Student: What is the starting design, and how does it sit on its target?

Tutor: It is a nanobody against a TfoX N-terminal domain-containing protein from the Terrabacteria group. All structures and effects on binding here are computed, not measured.

Student: These are the sequences, each numbered sequentially rather than by an antibody scheme.

Target: MELQALRQHLEEAAEQAAPGVPLSFRAMFGGLAAYAYGQVFASLSDVGLALKLPAQAQAALLEEAGAKRLQYDPGSPPSKQYVVVPEGFLARPEALAPWVKASLEHVAGLPPKARRR

Nanobody: QVQLQQSGGGLVQAGGSLRLSCAASGRTFGDNSVGWFRQAPGKEREFVGGINFEFSYITYADSVRGRFTISRDDAKATVYLQMNSLKPEDTAVYYCATALELSLYFYESYFDIWGQGTQVTVSS

Predicted starting complex, target first:
């Protein structure tokens, strides 16, 4: 799926999950990083849309068929924080929005990170 | 404050292998990226490969892709560069580097803390 389509699906689900919360996107190697509350919460790439989630939500999402830990290539370790959503969720905001909400709530509670300036 | 300690370099014949280590002291790498760079005599320092801990993303310069592998040991706060099928053109001083802030790119200017450098010499 193209990056612009992934971004649009994320934005639609986020508007449903947390109306009015501004998102921003930064280019990275091989994709986009999505930010809310000054925190990165999602990765968009050729492996799909991955959400940063607390451990219990990770376990719950991984029970869904087609969900997997983020892993950009076989030589990379699987992520301990990010789960790729099932592709079938992407065009269905009602299926995607609960997970986006969990991710946004998770990162809203994280300590502020230092920023390059 | 983090410091980076490098080891594992040396002299090897073409076709051989070496494994470089980059160990953080004082603190872990956290979510920060680690980059590997090298500088051959008379040349500018160039990117070799890097790992982004936030996304568990690893990438390589085209000149080393398929021959070099980056891995990590979180318990030891160490990142490794496994170099296989070494060629004389791989001869360089190798540096590891990390940023104080999250870096989504491996541009040299984004890295704040550098290891001391490790000489790798590949003889024909």

Tutor: In CDR2, F55 nestles among target M28, A33, V40, S43, L70 and Y82, while E54 forms salt bridges with target K52 and K113. Binder Y57, Y105 and F106 gather around target F29, in a loop, and L104 of CDR3 rests on target strand residues R26 and Y35.

Student: What happens with the binder swaps Y57->R, Y105->N and Y110->D?

Tutor: The design ranks better and becomes the parent sequence, the one to beat. R57 keeps the tyrosine's packing on target F29 and Y72 and adds a hydrogen bond to F29's backbone. N105 trades ring packing for hydrogen bonds to the target backbone at both A27 and F29. D110 makes no lasting contact. This loop may favor polar partners, though the swaps share the credit.

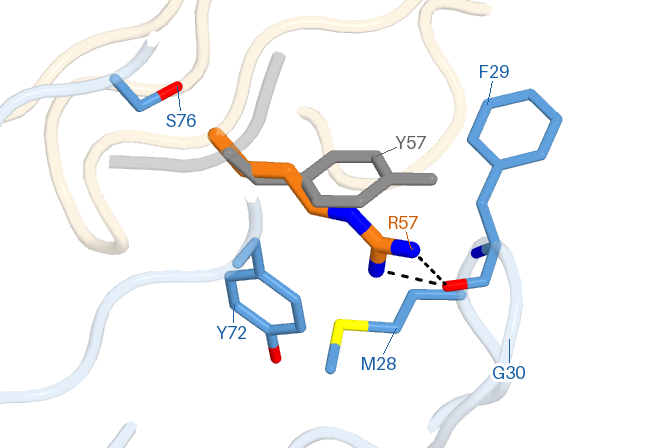
Y57->R near target F29 and Y72, with the old side chain gray, the new one orange and target residues blue. Throughout, dashed lines are the polar contacts of just the one model drawn; the text follows the consensus of the predictions, so the two can differ.

Student: And F55->E, I58->V and D112->P?

Tutor: They are predicted to diminish binding sharply, and no reliable pose emerges. Binder I58 only grazed the target and D112 had no stable contact, so I suspect E55, which would bury a charge among target M28, V40 and L70.

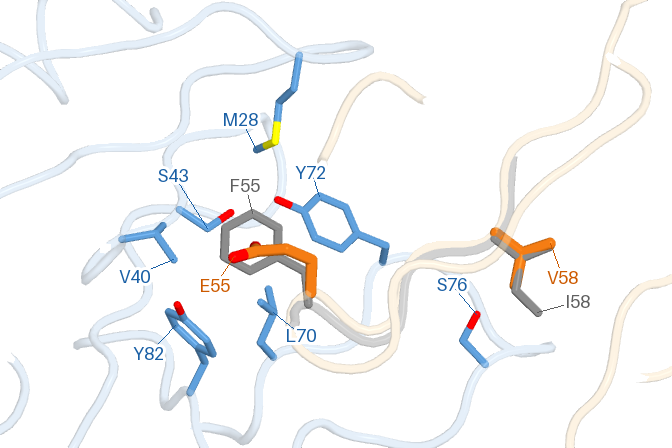
F55->E and I58->V, laid onto the parent's pose, near target M28, L70, Y72 and S76.

Student: What about F55->W with T59->R and L104->F?

Tutor: That ranks far worse. W55 keeps most of its pocket contacts but misses target V40, while R59 and F104 touch the same residues as their predecessors. Binder N105 loses its hydrogen bond to target A27. The extra bulk may disturb the fit.

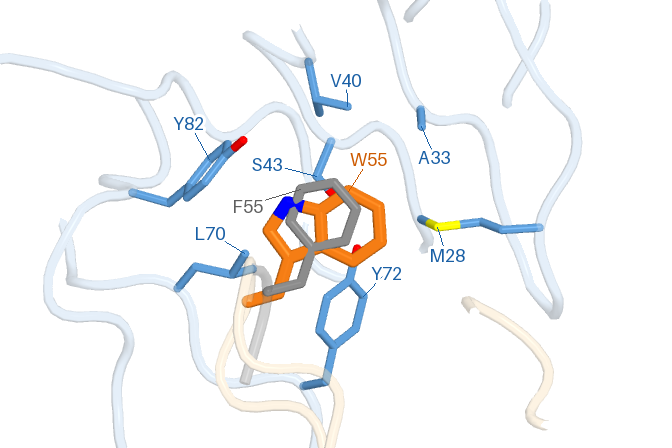
F55->W among target M28, A33, V40, L70 and Y82.

Student: How do D31->E, L104->P and D112->W fare?

Tutor: They are expected to reduce affinity greatly, leaving no trustworthy pose. Binder D31 paired with target K113, and L104 covered target M28 and A33. Proline could remove that cover and bend CDR3, but its effect isn't isolated.

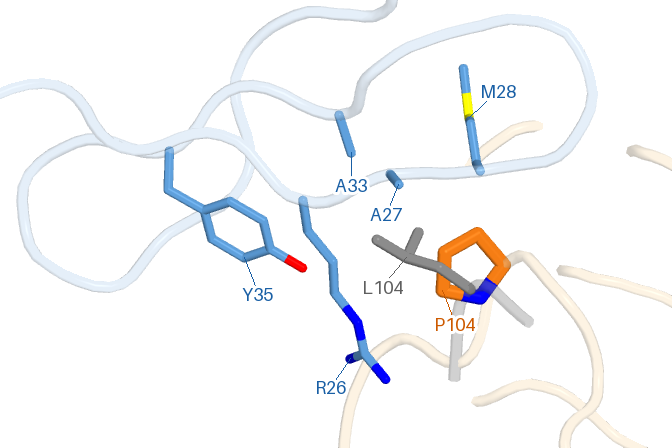
L104->P beside target R26, M28 and A33.

Student: What do S56->G and T59->L do?

Tutor: They are predicted to boost binding, and both enter the parent sequence. Position 56 still only brushes the target, and L59 lies against target F29, as threonine did. Glycine may ease the CDR2 turn and leucine may suit the ring, but the contacts show no clear gain.

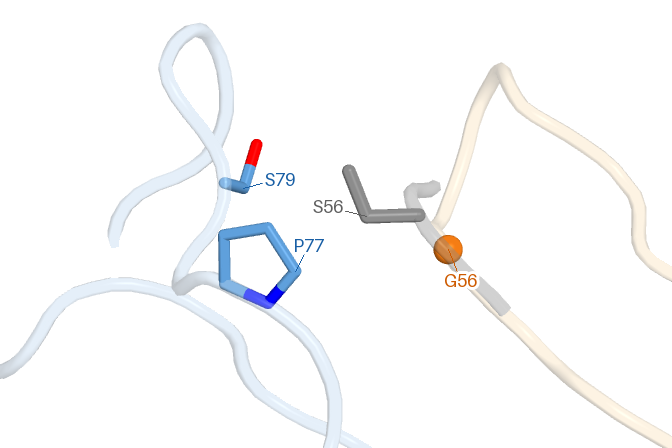
S56->G near target P77 and S79.

Student: Suppose we take G30->S, N32->Y, L59->T and N105->S.

Tutor: The design ranks worse. Neither CDR1 swap makes steady contact, and T59 still meets target F29. Serine at 105 loses asparagine's hydrogen bonds to the backbone of target A27 and F29, probably because it is too short.

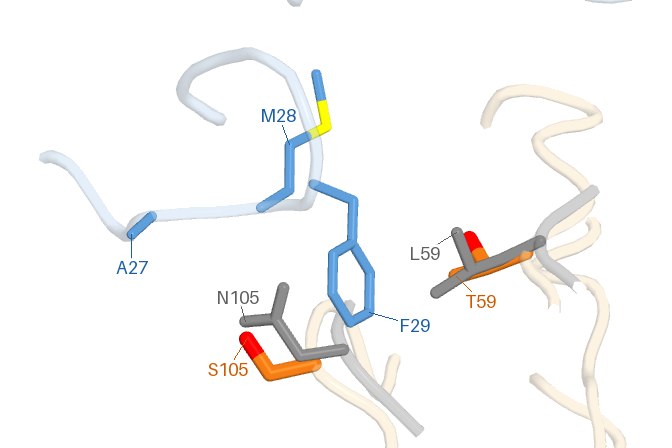
N105->S and L59->T by target A27, M28 and F29.

Student: How about F55->Y, I58->P and E101->P?

Tutor: Predicted binding diminishes steeply, with no dependable pose. Tyrosine would add a hydroxyl where F55 fits against target A33, A42 and L70. The prolines replace marginal contacts but constrain both loops, so they could also be responsible.

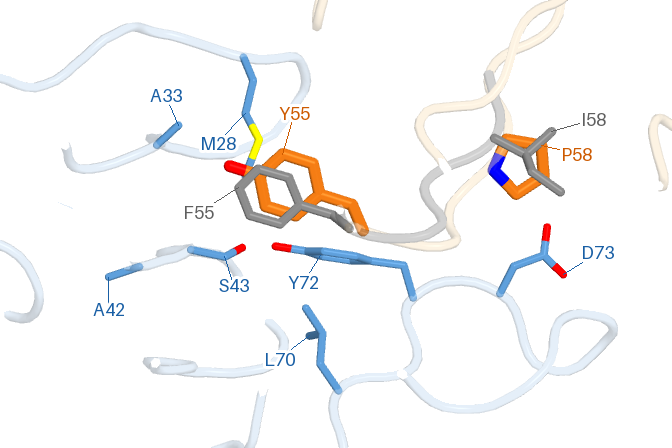
F55->Y and I58->P, laid onto the parent's pose, near target A33, A42, L70 and D73.

Student: And D31->E, F55->K, L59->F and D112->N?

Tutor: This ranks far worse, and the nanobody cannot be placed with confidence. Binder D31 and D112 had no steady partners here, while L59 touched target F29. The likeliest cause is lysine replacing the ring at 55, bringing charge into a largely hydrophobic pocket.

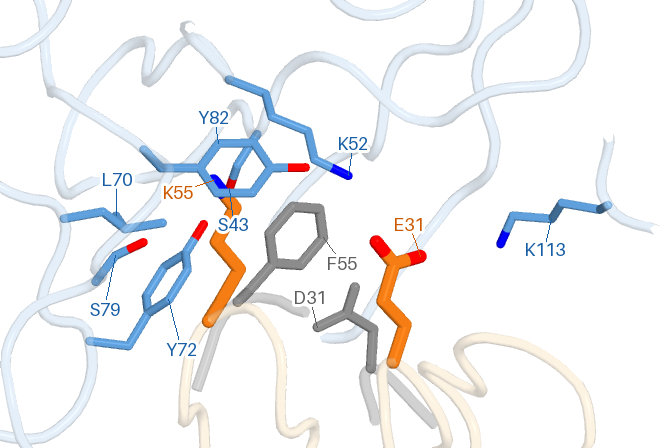
F55->K and D31->E, laid onto the parent's pose, near target L70, Y72, Y82 and K113.

Student: What comes of I58->D, L100->F, L104->I and D112->H?

Tutor: A large drop in expected affinity, with no credible pose. Of the replaced residues, only L104 packed firmly, on target R26, M28 and A33. Isoleucine branches nearer the backbone and may fit poorly, while aspartate at 58 might repel target D73.

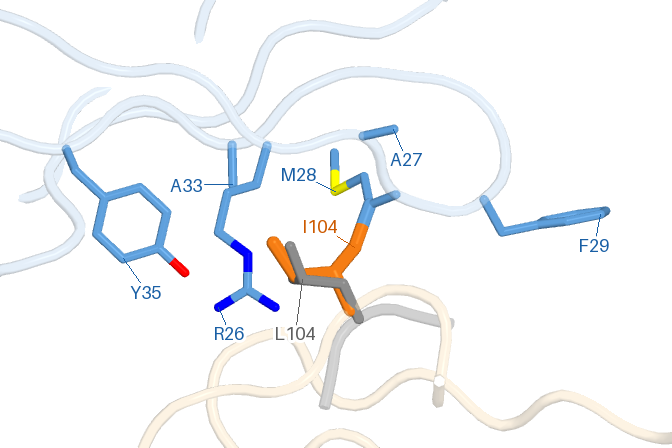
L104->I beside target R26, M28 and A33.

Student: What if L59->T and N105->S come with Y107->P and S109->E?

Tutor: The design ranks far worse. The pose shifts, and S105 again lacks the hydrogen bonds to the target backbone. Binder positions 107 and 109 make no steady contact before or after, so proline may act by reshaping CDR3.

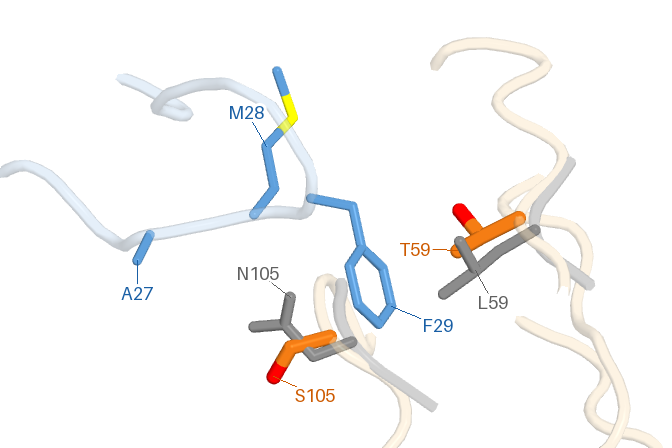
N105->S and L59->T beside target A27, M28 and F29.

Student: What about going back with R57->Y, L59->T, N105->Y and D110->Y?

Tutor: That is predicted to diminish binding heavily, and no convincing pose remains. It replaces both residues that hydrogen-bonded to target F29's backbone. Only G56 distinguishes it from the starting design, so the glycine's value may depend on its neighbors.

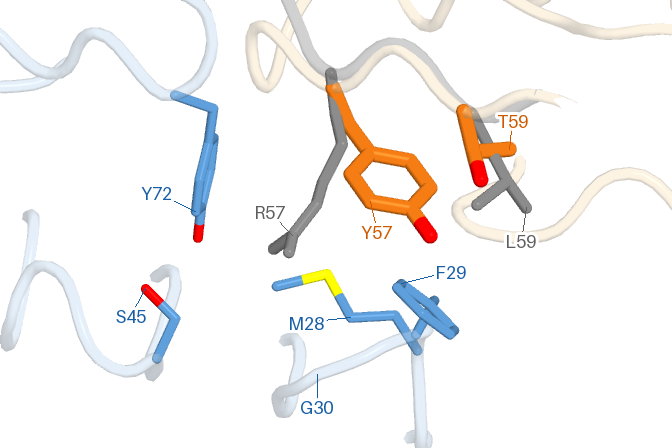
R57->Y and L59->T, laid onto the parent's pose, near target F29 and Y72.

Student: And R57->K with S109->E?

Tutor: The pair is expected to reduce affinity. Like arginine, K57 hydrogen-bonds to target F29's backbone and leans on target Y72, and E109 has no stable partner. The contacts don't explain the drop.

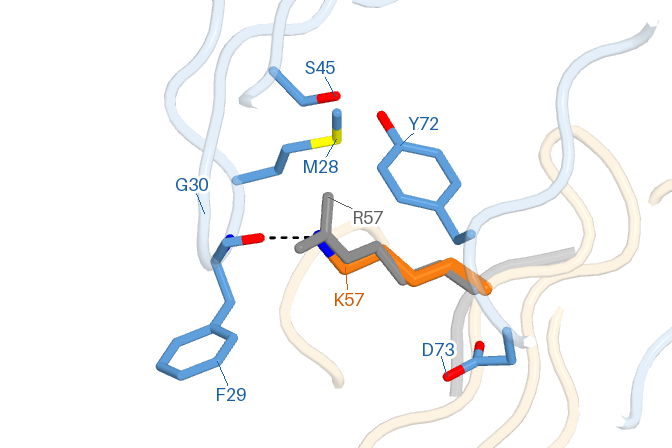
R57->K near target F29 and Y72.

Student: How does a design with S33->T, L59->T and E108->L do?

Tutor: It ranks worse. Binder positions 33 and 108 form no lasting contacts, T59 stays on target F29, and framework R72 of the binder gains packing on target P77. No lost contact accounts for this.

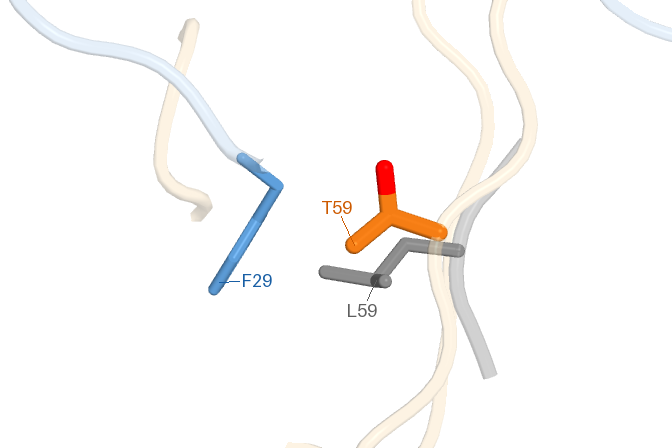
L59->T against target F29.

Student: What of G56->N, E101->W and N105->R?

Tutor: They are expected to reduce affinity substantially. N56 only skims the target, and W101 gains packing on the target's terminal arginines, R115 to R117. R105 lies on target M28 and F29 but loses asparagine's backbone hydrogen bonds, which the added packing apparently cannot replace.

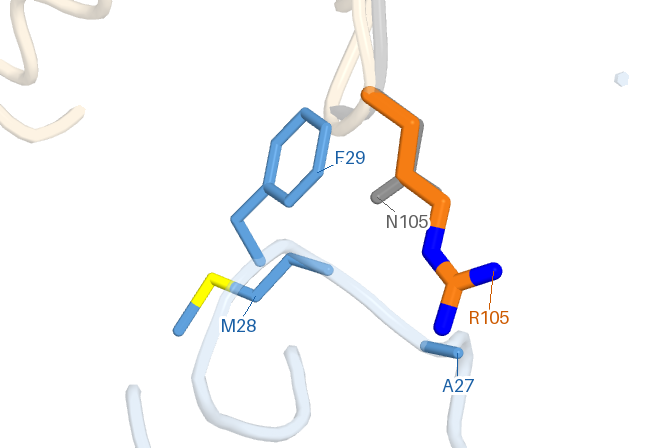
N105->R by target A27, M28 and F29.

Student: And N32->G, R57->K, L59->T and E108->L?

Tutor: Together they are predicted to boost binding, making this the parent sequence. K57 keeps the hydrogen bond to target F29 and also packs on it, alongside T59. Binder I58 gains a backbone hydrogen bond to target D73, and binder R72 meets target P77, though N105 keeps only its bond to target A27. G32 and L108 make no steady contact. The other three swaps appeared in designs that ranked worse, so G32 or the combination may matter, perhaps through loop shape.

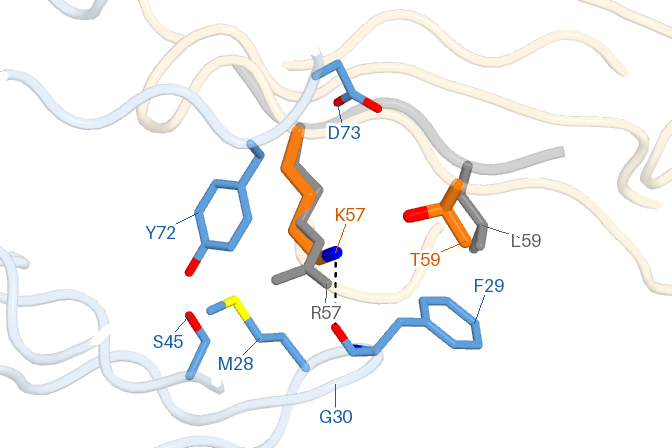
R57->K and L59->T near target F29, Y72 and D73.

Student: What happens with G56->S, K57->Y and N105->Y?

Tutor: The design ranks far worse. S56 makes only glancing contact. Y57 keeps the packing but lacks lysine's hydrogen bond to target F29, while Y105 bonds to target M28's backbone instead of A27's. Binder I58 also loses its bond to target D73. The rings seem to suit this loop less than polar side chains do.

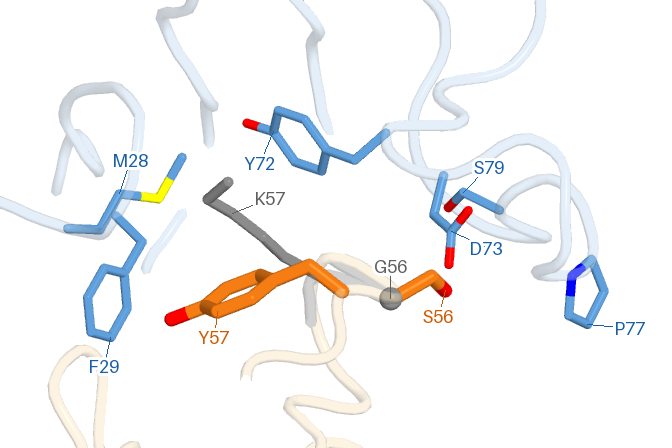
K57->Y and G56->S near target F29, Y72 and P77.

Student: How about G56->H, I58->N and T59->I?

Tutor: Expected affinity falls. H56 gains a hydrogen bond to target P77's backbone, and positions 58 and 59 keep their contacts. However, binder F55, K57 and L104 lose packing on target A42, F29 and R26, respectively. The larger residue at 56 may nudge the core contacts apart.

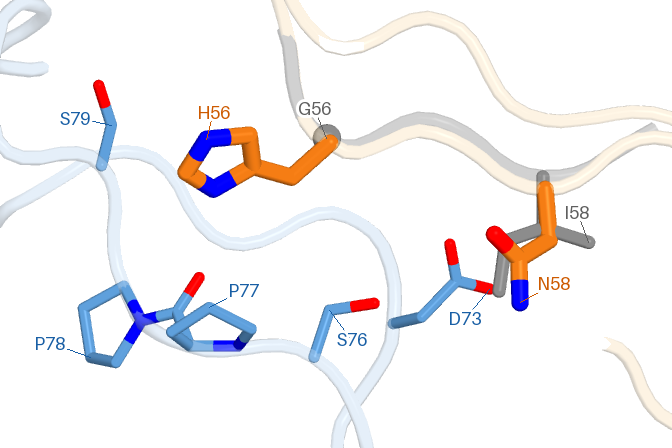
G56->H and I58->N near target D73, S76 and P77.

Student: And T28->N, K57->E, L100->Y and L104->W?

Tutor: These are predicted to diminish binding severely. Binder N28 and Y100 make no lasting contact, and W104 keeps leucine's partners while adding a hydrogen bond to target Y35. But E57 loses target F29 altogether, and binder I58 lets go of target D73. Glutamate cannot donate a hydrogen bond to a backbone carbonyl as lysine can, which plausibly contributes.

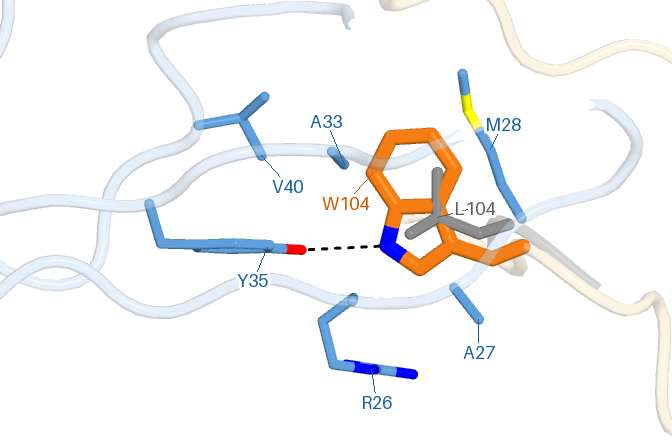
L104->W beside target R26, M28, A33 and Y35.

Student: Which design comes out best overall?

Tutor: The parent sequence carrying N32->G, S56->G, Y57->K, Y105->N, E108->L and Y110->D relative to the start. It ranks far better than the starting design, and its predicted interface is confident.

Final sequence: QVQLQQSGGGLVQAGGSLRLSCAASGRTFGDGSVGWFRQAPGKEREFVGGINFEFGKITYADSVRGRFTISRDDAKATVYLQMNSLKPEDTAVYYCATALELSLNFYLSDFDIWGQGTQVTVSS

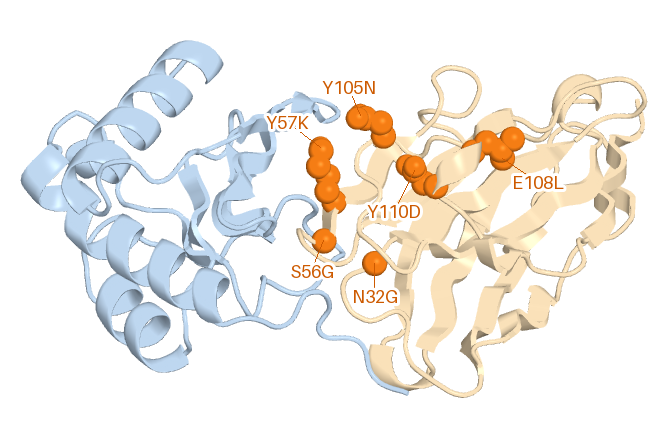
The whole final complex, with the target pale blue, the binder pale orange and side chains that differ from the start as orange spheres.

Student: So what does this target want from a binder?

Tutor: The predictions favor phenylalanine at binder position 55, filling the pocket lined by target M28, A33, V40, A42, L70, Y72 and Y82. Beside it, binder E54 pairs with target K52 and hydrogen-bonds to Y82, though no swap tests it. Leucine at 104 covers target R26, M28 and A33.

Along the target's A27 to F29 stretch, they favor hydrogen-bond donors that reach the backbone: lysine or arginine at binder 57 and asparagine at 105. Threonine or leucine at 59 can pack on target F29, and glycine at 56 accompanies the best designs, next to where binder I58's backbone meets target D73.

They disfavor designs that replace F55 or L104, introduce loop prolines, or put tyrosine or glutamate at 57. Extra peripheral contacts don't seem to repay a disturbed core. Because the swaps come in groups, each preference remains an inference.